A nanobody against a PTS EIIB type-4 domain-containing protein

An aspartate just ahead of a hydrophobic stretch of helix marked the site on this target, a PTS EIIB type-4 domain-containing protein from the Terrabacteria group. All structures and effects on binding were computed with a model, and none was measured.

Target: MIKLVRLDERLIHGQVAIKWSRQLGINRIVVVNTEASKDIVIQKSLLMASPPNVKVAIKDIESSIKLLNDSRIDSVDVLVIVSEINDLLRITREVKGIQKINIGNYGRIAEKQSDLQRKSYARNLYLYDSEKAMLKEVVETNVPVFYQTIPDDPSVKLSELLKIGEKND

Starting nanobody, numbered sequentially rather than by an antibody scheme: QVQLQESGGGLVQAGGSLRLSCAASGSTSDIVAMGWYRQAPGKEREFVAAIIGGAFTFYRDSVKGRFTISRDNAKNTVYLQMNSLKPEDTAVYYCAALDEGDYRRRRYWGQGTQVTVSS

Structure prediction before any mutation:
């Protein structure tokens, strides 16, 4: 079962992955990142930061979609961690059986795409208008989407945080 | 921001030794790994050696037993001792640091130092 798909620029870091894994009863993590999938130093660093007794797979977007749609996923409890909004949108569109989507953080370390600055929408959420539009598409897929950096924080519906469905931004 | 400065490259005869250094400066408190990659002309950049968490070392198979990575945490400096050098070790050597800050998970690169091993 795909318990949560989380957007997190830091992938697996600190106590955050441990806290989410405990709350959700996770036994599998799938990390979606092309650079990490090709670099043994990044892979070993992520494994060393991972919760104990949780199996971790580190894959690019294409391999992740194939893995997450495999029927054997139904027998395990999966946390998916993705670092790019484009990959989040593809996973939301192409992977079946996602229970919830979490926005943990984005925009502080993402590559700058222009001289324009990202707008702040929350303490840990910074977006260009184009990135907000992609997250709007994620919200519109009928999977519940919430902003929450750690389980101890208040959960906020992403549609409310981005003012989707009210008036023009 | 993390800045990396390599030094210690040069020309050496086959069978010789070099010691590379890489000093990290800037916002270094969240560096979780440092290491070395290399790139020969016309080839892709390849992993050479890394030190993770200050103690765990990992090497490319072709350099294992000849190269030793070490770190001086007080100086935020990583060293690559390269012994029994071969012409196939000729490349530009790049220092890399993996930063795991609160809002950052990215890798920083040095500008590179040339290592040339003559036969």
């Amino acid at each position: 079962m795909i318990k949560l798909v989380r957007l997190d620029e830091r992938l697996i870091h600190g106590q955050v992955a441990i806290k989410w894994s405990r709350q959700l009863g996770i036994n599998r993590i799938v990390v979606v990142n092309t650079e990490a999938s090709k670099d043994i130093v990044i892979q070993k660093s992520l494994l060393m930061a991972s919760p104990p007794n949780v199996k971790v797979a580190i894959k690019d977007i294409e391999s992740s979609i194939k893995l997450l749609n495999d029927s054997r996923i139904d027998s395990v409890d999966v946390l998916v961690i993705v670092s790019e909004i484009n990959d989040l949108l593809r996973i939301t569109r192409e992977v079946k059986g996602i229970q919830k989507i979490n926005i943990g953080n984005y925009g502080r370390i993402a590559e700058k795409q222009s001289d324009l600055q990202r707008k702040s929408y929350a303490r840990n959420l910074y977006l260009y208008d184009s990135e907000k539009a992609m997250l709007k598409e994620v919200v519109e897929t009928n999977v519940p989407v919430f902003y929450q950096t750690i389980p101890d924080d208040p959960s906020v519906k992403l549609s409310e945080l981005l003012k989707i469905g009210e008036k023009n931004d | 921001q993390v800045q990396l400065q390599e030094s210690g490259g040069g020309l050496v005869q086959a069978g010789g030794s070099l010691r590379l250094s890489c000093a990290a400066s800037g916002s270094t408190s969240d560096i979780v790994a440092m290491g070395w990659y290399r790139q020969a002309p016309g080839k892709e950049r390849e992993f050479v050696a890394a030190i993770i968490g200050g103690a765990f070392t990992f090497y490319r198979d072709s350099v294992k037993g000849r190269f030793t990575i070490s770190r001086d945490n007080a100086k935020n400096t990583v060293y690559l001792q390269m012994n029994s050098l071969k012409p196939e070790d000729t490349a530009v050597y790049y220092c890399a640091a993996l930063d795991e800050g609160d809002y950052r998970r990215r890798r920083y690169w040095g500008q590179g130092t040339q290592v040339t091993v003559s036969s």

That aspartate, target Asp39, formed a hydrogen bond with the binder's framework Tyr37 and a salt bridge with its CDR3 Arg107. The framework and CDR2 covered the target helix from Ile40 to Met48, while CDR3 also reached the neighboring loops. Each trial was compared with the parent, the best design up to that point.

Trial 1 combined Y103Q and R106E in CDR3, where Tyr103 lay against target Arg108 and Arg106 grazed target Ile109. The pair was computed to be strongly unfavorable. The model could not place the binder reliably, so the lost ring and the reversed charge both remained possible causes.

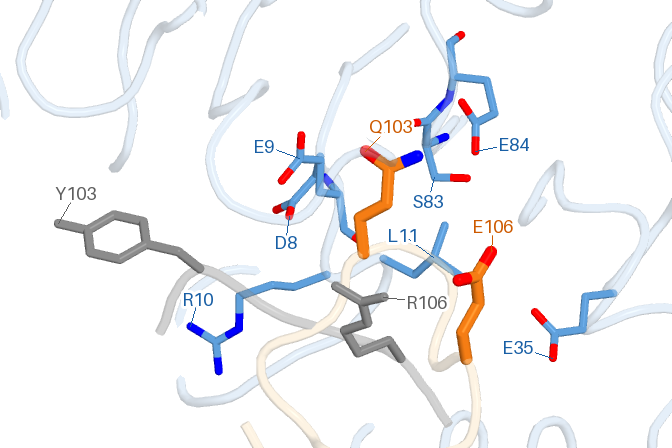
Y103Q and R106E laid onto the parent's pose, with old side chains gray, new ones orange, and target residues including Glu9, Arg10 and Glu35 blue. Throughout, dashed lines are the polar contacts of just the one model drawn; the text counts only contacts that most of the models share.

Trial 2 paired Y103W with R104G, replacing the binder residues that touched target Arg108 and Ile109, respectively. It was inferior by the score. No dependable pose emerged; the larger ring may have fitted poorly, or glycine may have loosened the loop.

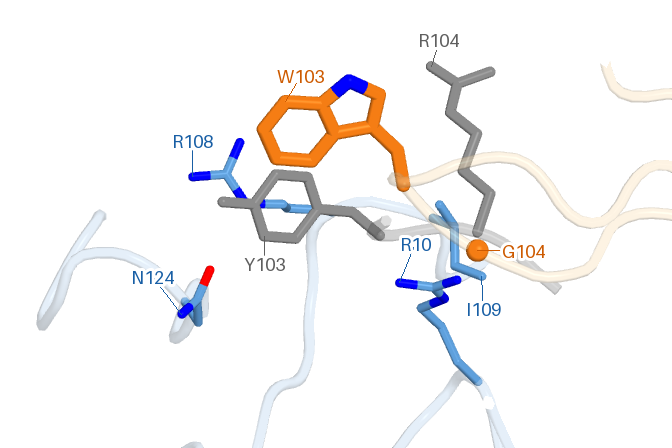
Y103W and R104G near target Arg10, Arg108 and Ile109.

Trial 3 made I52A in CDR2, where isoleucine rested on Lys44 and Met48 of the target helix. This was computed to be strongly unfavorable. The docking became uncertain, plausibly because alanine was too small to cover that nonpolar surface.

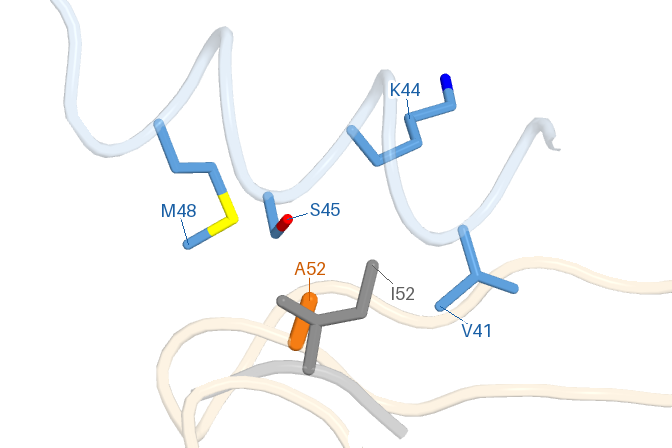
I52A beside target Val41, Lys44, Ser45 and Met48.

Trial 4 introduced R105P at a CDR3 arginine that contacted target Leu46. The variant was far inferior by the score and had no trustworthy pose. Proline restricts the backbone and lacks an amide hydrogen, either of which could have disturbed the loop.

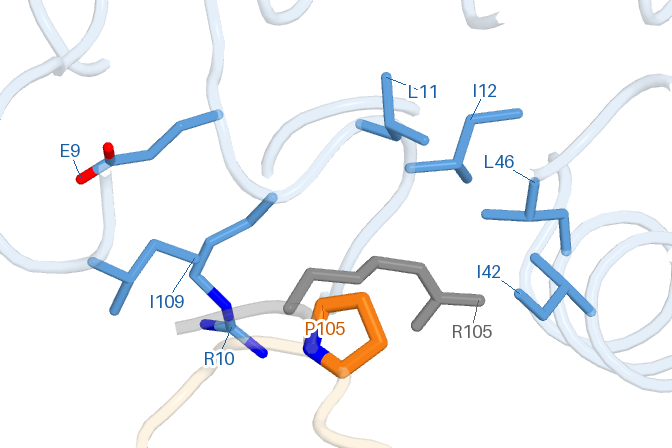
R105P with target Glu9, Leu11, Ile42 and Leu46.

Trial 5 combined I52R with D102T. Binder Ile52 lay on target Lys44 and Met48, whereas Asp102 in CDR3 had no consistent partner. The combination was computed to be strongly unfavorable, leaving the complex poorly defined. A positive charge beside target Lys44 was a plausible cause, though neither replacement was tested alone.

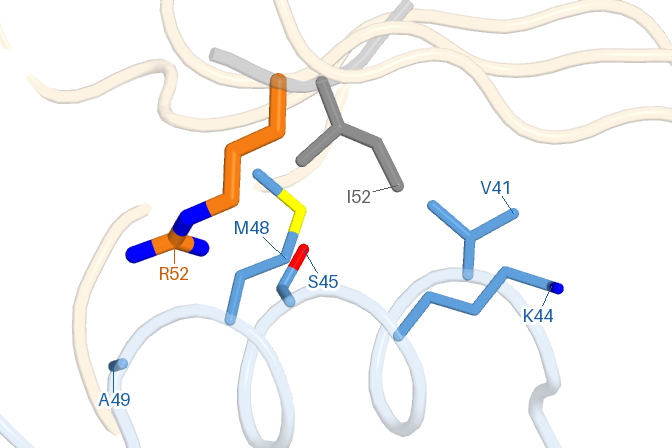
I52R near target Val41, Lys44 and Met48.

Trial 6 made D102E, lengthening that unengaged binder aspartate by one methylene. It was computed to be favorable and became the parent. The backbone of Glu102 now hydrogen-bonded to target Arg10, and that of binder Tyr103 to target Asn105. Since both bonds used the binder's main chain, the replacement probably helped by changing how CDR3 sat.

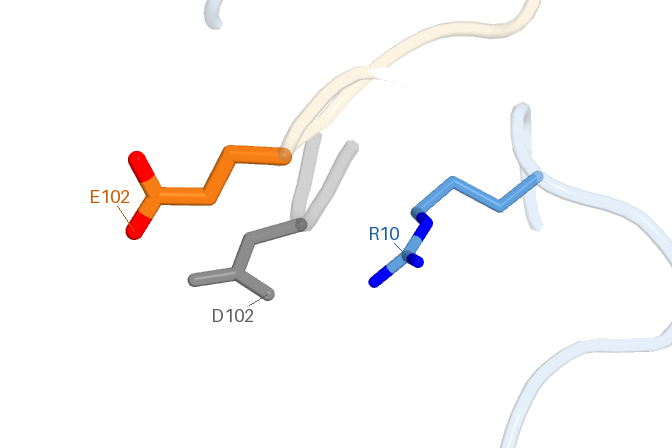
D102E beside target Arg10.

Trial 7 tested E100H, at a CDR3 glutamate that only brushed target Arg10. It was about level by the score, and the parent stayed. Histidine made glancing contacts with target Arg10, Ser45 and Leu46, apparently too slight to matter.

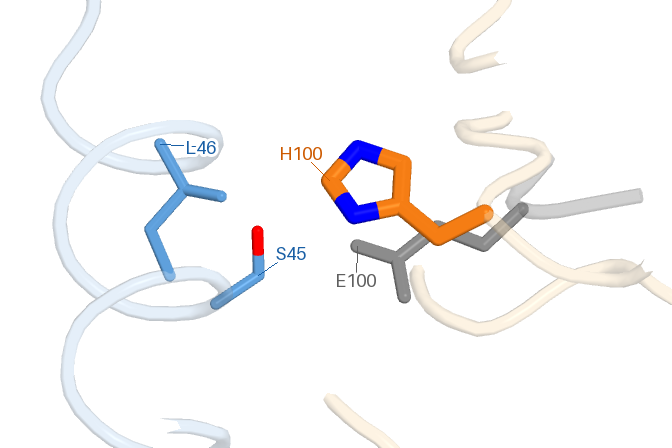
E100H with target Ser45 and Leu46.

Trial 8 joined L98I and Y103N in CDR3. Leu98 touched target Ile42, while Tyr103 lay against target Arg108 and Ile109 and bonded to Asn105. The variant was inferior by the score. Ile98 contacted target Val41 and Ile42, but Asn103 traded the tyrosine's partners for target Arg10, which lost its bonds to the binder backbone at Gly101 and Glu102. This rearrangement seemingly outweighed gains elsewhere, including a salt bridge from binder Arg107 to target Glu35, although neither replacement could be singled out.

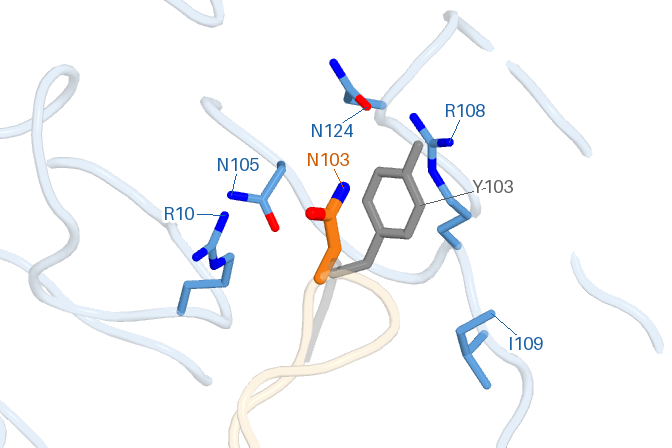
Y103N among target Arg10, Asn105, Arg108 and Ile109.

Trial 9 combined F58L and R105L. Phe58 in CDR2 covered target Ile40, Val41 and Lys44, while binder Arg105 now only skimmed target Glu9 and Leu11. The pair was computed to be favorable, and both were carried forward. Leu58 kept just the Ile40 contact, and Leu105 lightly touched target Glu9, Arg10, Leu11, Ile42 and Leu46. Leucine may have suited that partly hydrophobic patch better than arginine, but the credit could not be divided.

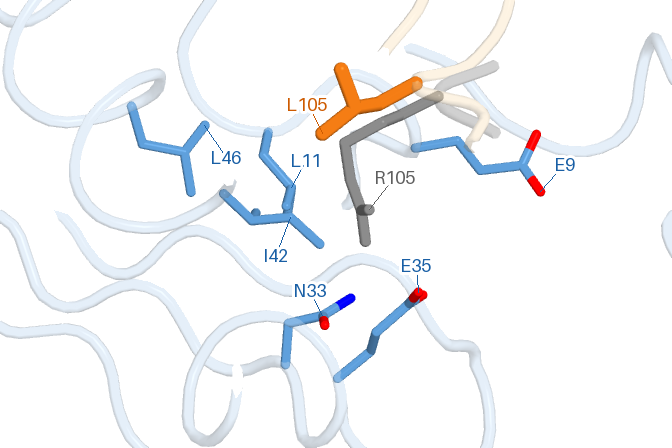
R105L near target Glu9, Leu11, Ile42 and Leu46.

Trial 10 made R104L, where the binder arginine now leaned on target Glu9. It was far inferior by the score. Without a reliable pose, I could only infer that a long, positive side chain suited this acidic neighbor better than leucine did.

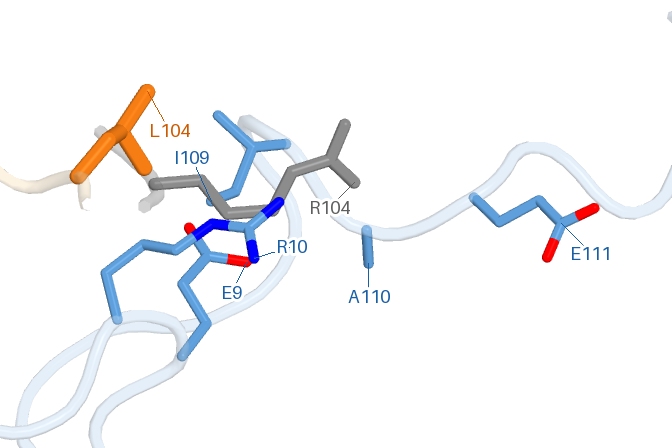
R104L with target Glu9, Ile109 and Glu111.

Trial 11 introduced R107W at the binder arginine that paired with target Asp39 and touched Ile42. This was computed to be strongly unfavorable. Tryptophan lay on target Val41 and Ile42, the salt bridge was gone, and binder Tyr103 lost its bond to target Asn105. The bulky ring may have shifted the rest of CDR3.

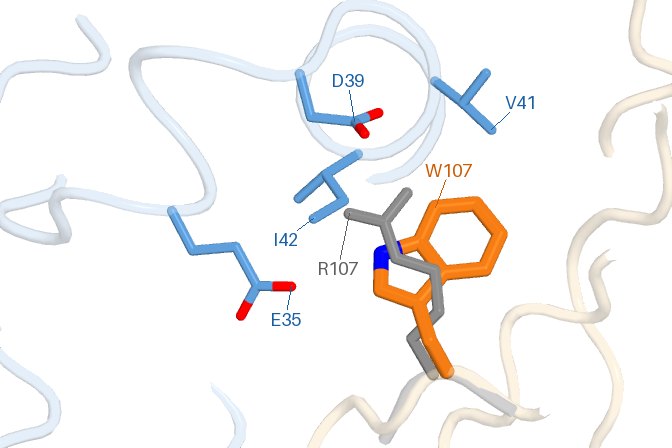
R107W beside target Glu35, Asp39, Val41 and Ile42.

Trial 12 tested E100Y, with binder Glu100 loosely touching target Arg10, Ile12, His13 and Gly14. It was computed to be roughly neutral and was not kept. Tyrosine hydrogen-bonded to the backbone of target Ile12, a gain perhaps offset by binder Phe56 leaving target Met48.

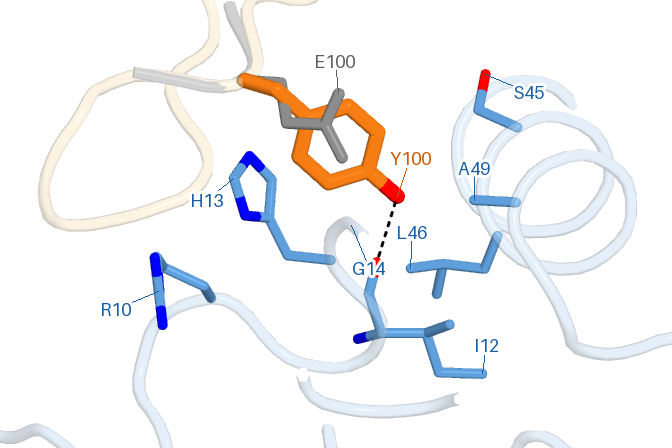
E100Y near target Arg10, Ile12, His13 and Gly14.

Trial 13 made Y103E, at the binder tyrosine that still covered target Arg108 and Ile109 and bonded to Asn105. The variant was far inferior by the score. Glutamate retained only the Ile109 contact and formed no salt bridge with Arg108. The ring's flat surface probably mattered more here than a complementary charge.

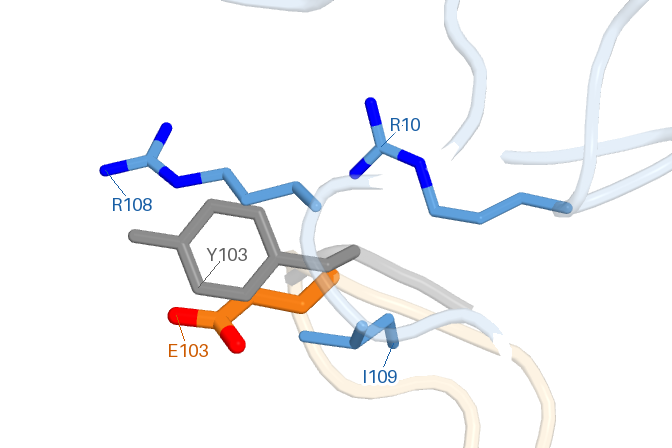
Y103E with target Arg10, Arg108 and Ile109.

Trial 14 made E100H in the current parent, whose glutamate grazed target Arg10 and Ile12 through Gly14. It was computed to be strongly favorable and became the parent. His100 hydrogen-bonded to the backbones of target Arg10 and Ile12, rested against target His13, and bonded to that residue through its own backbone. Binder Arg104 regained target Ile109, while binder Phe56 lost target Met48. Because the same replacement had been neutral in trial 7, its benefit appeared to depend on F58L, R105L or both, perhaps through the positioning of CDR3.

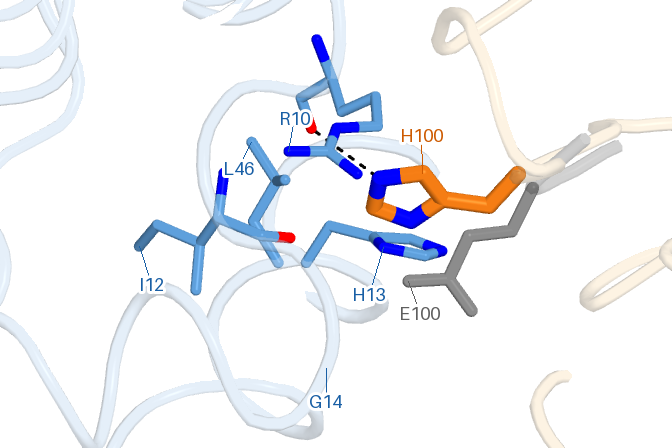
E100H among target Arg10, Ile12, His13 and Gly14.

Trial 15 introduced R107M, again replacing the binder arginine that engaged target Asp39 and Ile42. It was superior by the score and was carried forward. Methionine kept the Ile42 contact without the salt bridge, and no new contact explained the gain. Taken with the tryptophan result, this suggested that a slender, flexible chain mattered more than charge.

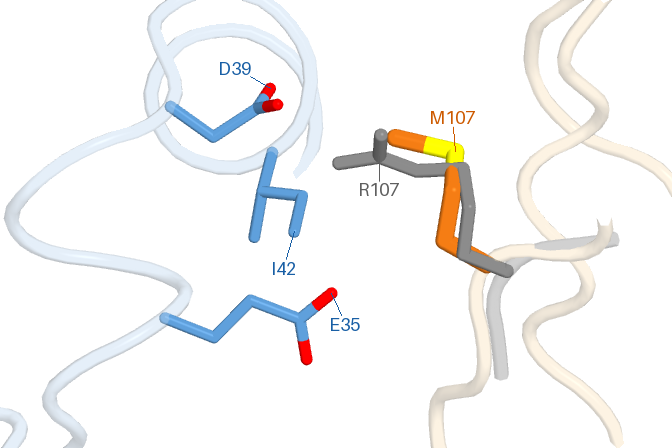
R107M beside target Glu35, Asp39 and Ile42.

Trial 16 made L105K, where the binder leucine shared a main-chain hydrogen bond with target Glu9. It was computed to be strongly unfavorable. Lysine lay against target Arg10 and Leu11 instead. Binder His100 lost its packing against target His13, and binder Gly101 and Tyr103 lost their backbone bonds to target His13 and Asn105, respectively. The charged chain probably unsettled much of the loop.

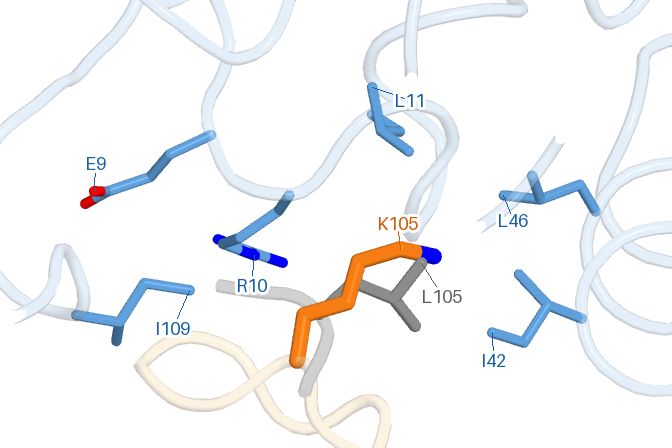
L105K near target Glu9, Arg10, Leu11 and Leu46.

The best design came from trial 15 and carried F58L, E100H, D102E, R105L and R107M. It was far superior to the start by the score, with a confidently predicted interface.

Final nanobody: QVQLQESGGGLVQAGGSLRLSCAASGSTSDIVAMGWYRQAPGKEREFVAAIIGGAFTLYRDSVKGRFTISRDNAKNTVYLQMNSLKPEDTAVYYCAALDHGEYRLRMYWGQGTQVTVSS

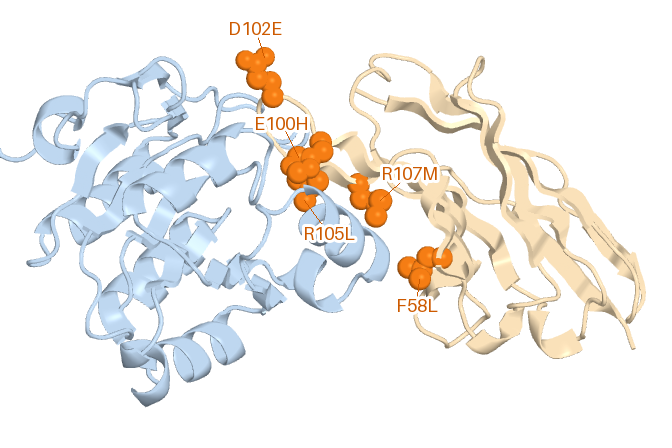
The final complex, with the target pale blue, the binder pale orange, and side chains that differ from the start as orange spheres.

The predictions favored a binder that covered the target helix with hydrophobic side chains: Phe47, Ala50, Ile52 and Leu58 over target Ile40, Val41 and Met48, and Leu98 and a flexible Met107 on target Ile42. Binder Tyr37 supplied the hydrogen bond to target Asp39.

Against the target loops, they favored a CDR3 rich in backbone hydrogen bonds. That meant histidine at 100 facing target Arg10 to His13, in a binder with leucines at 58 and 105, along with glutamate at 102 and tyrosine at 103 against target Arg108 and Ile109. They also favored arginine at 104, which joined binder Arg106 in salt bridges to target Glu111. They argued against shrinking binder position 52, trading the ring at 103 for an acid, or placing leucine at 104, proline or lysine at 105, or a bulky ring at 107.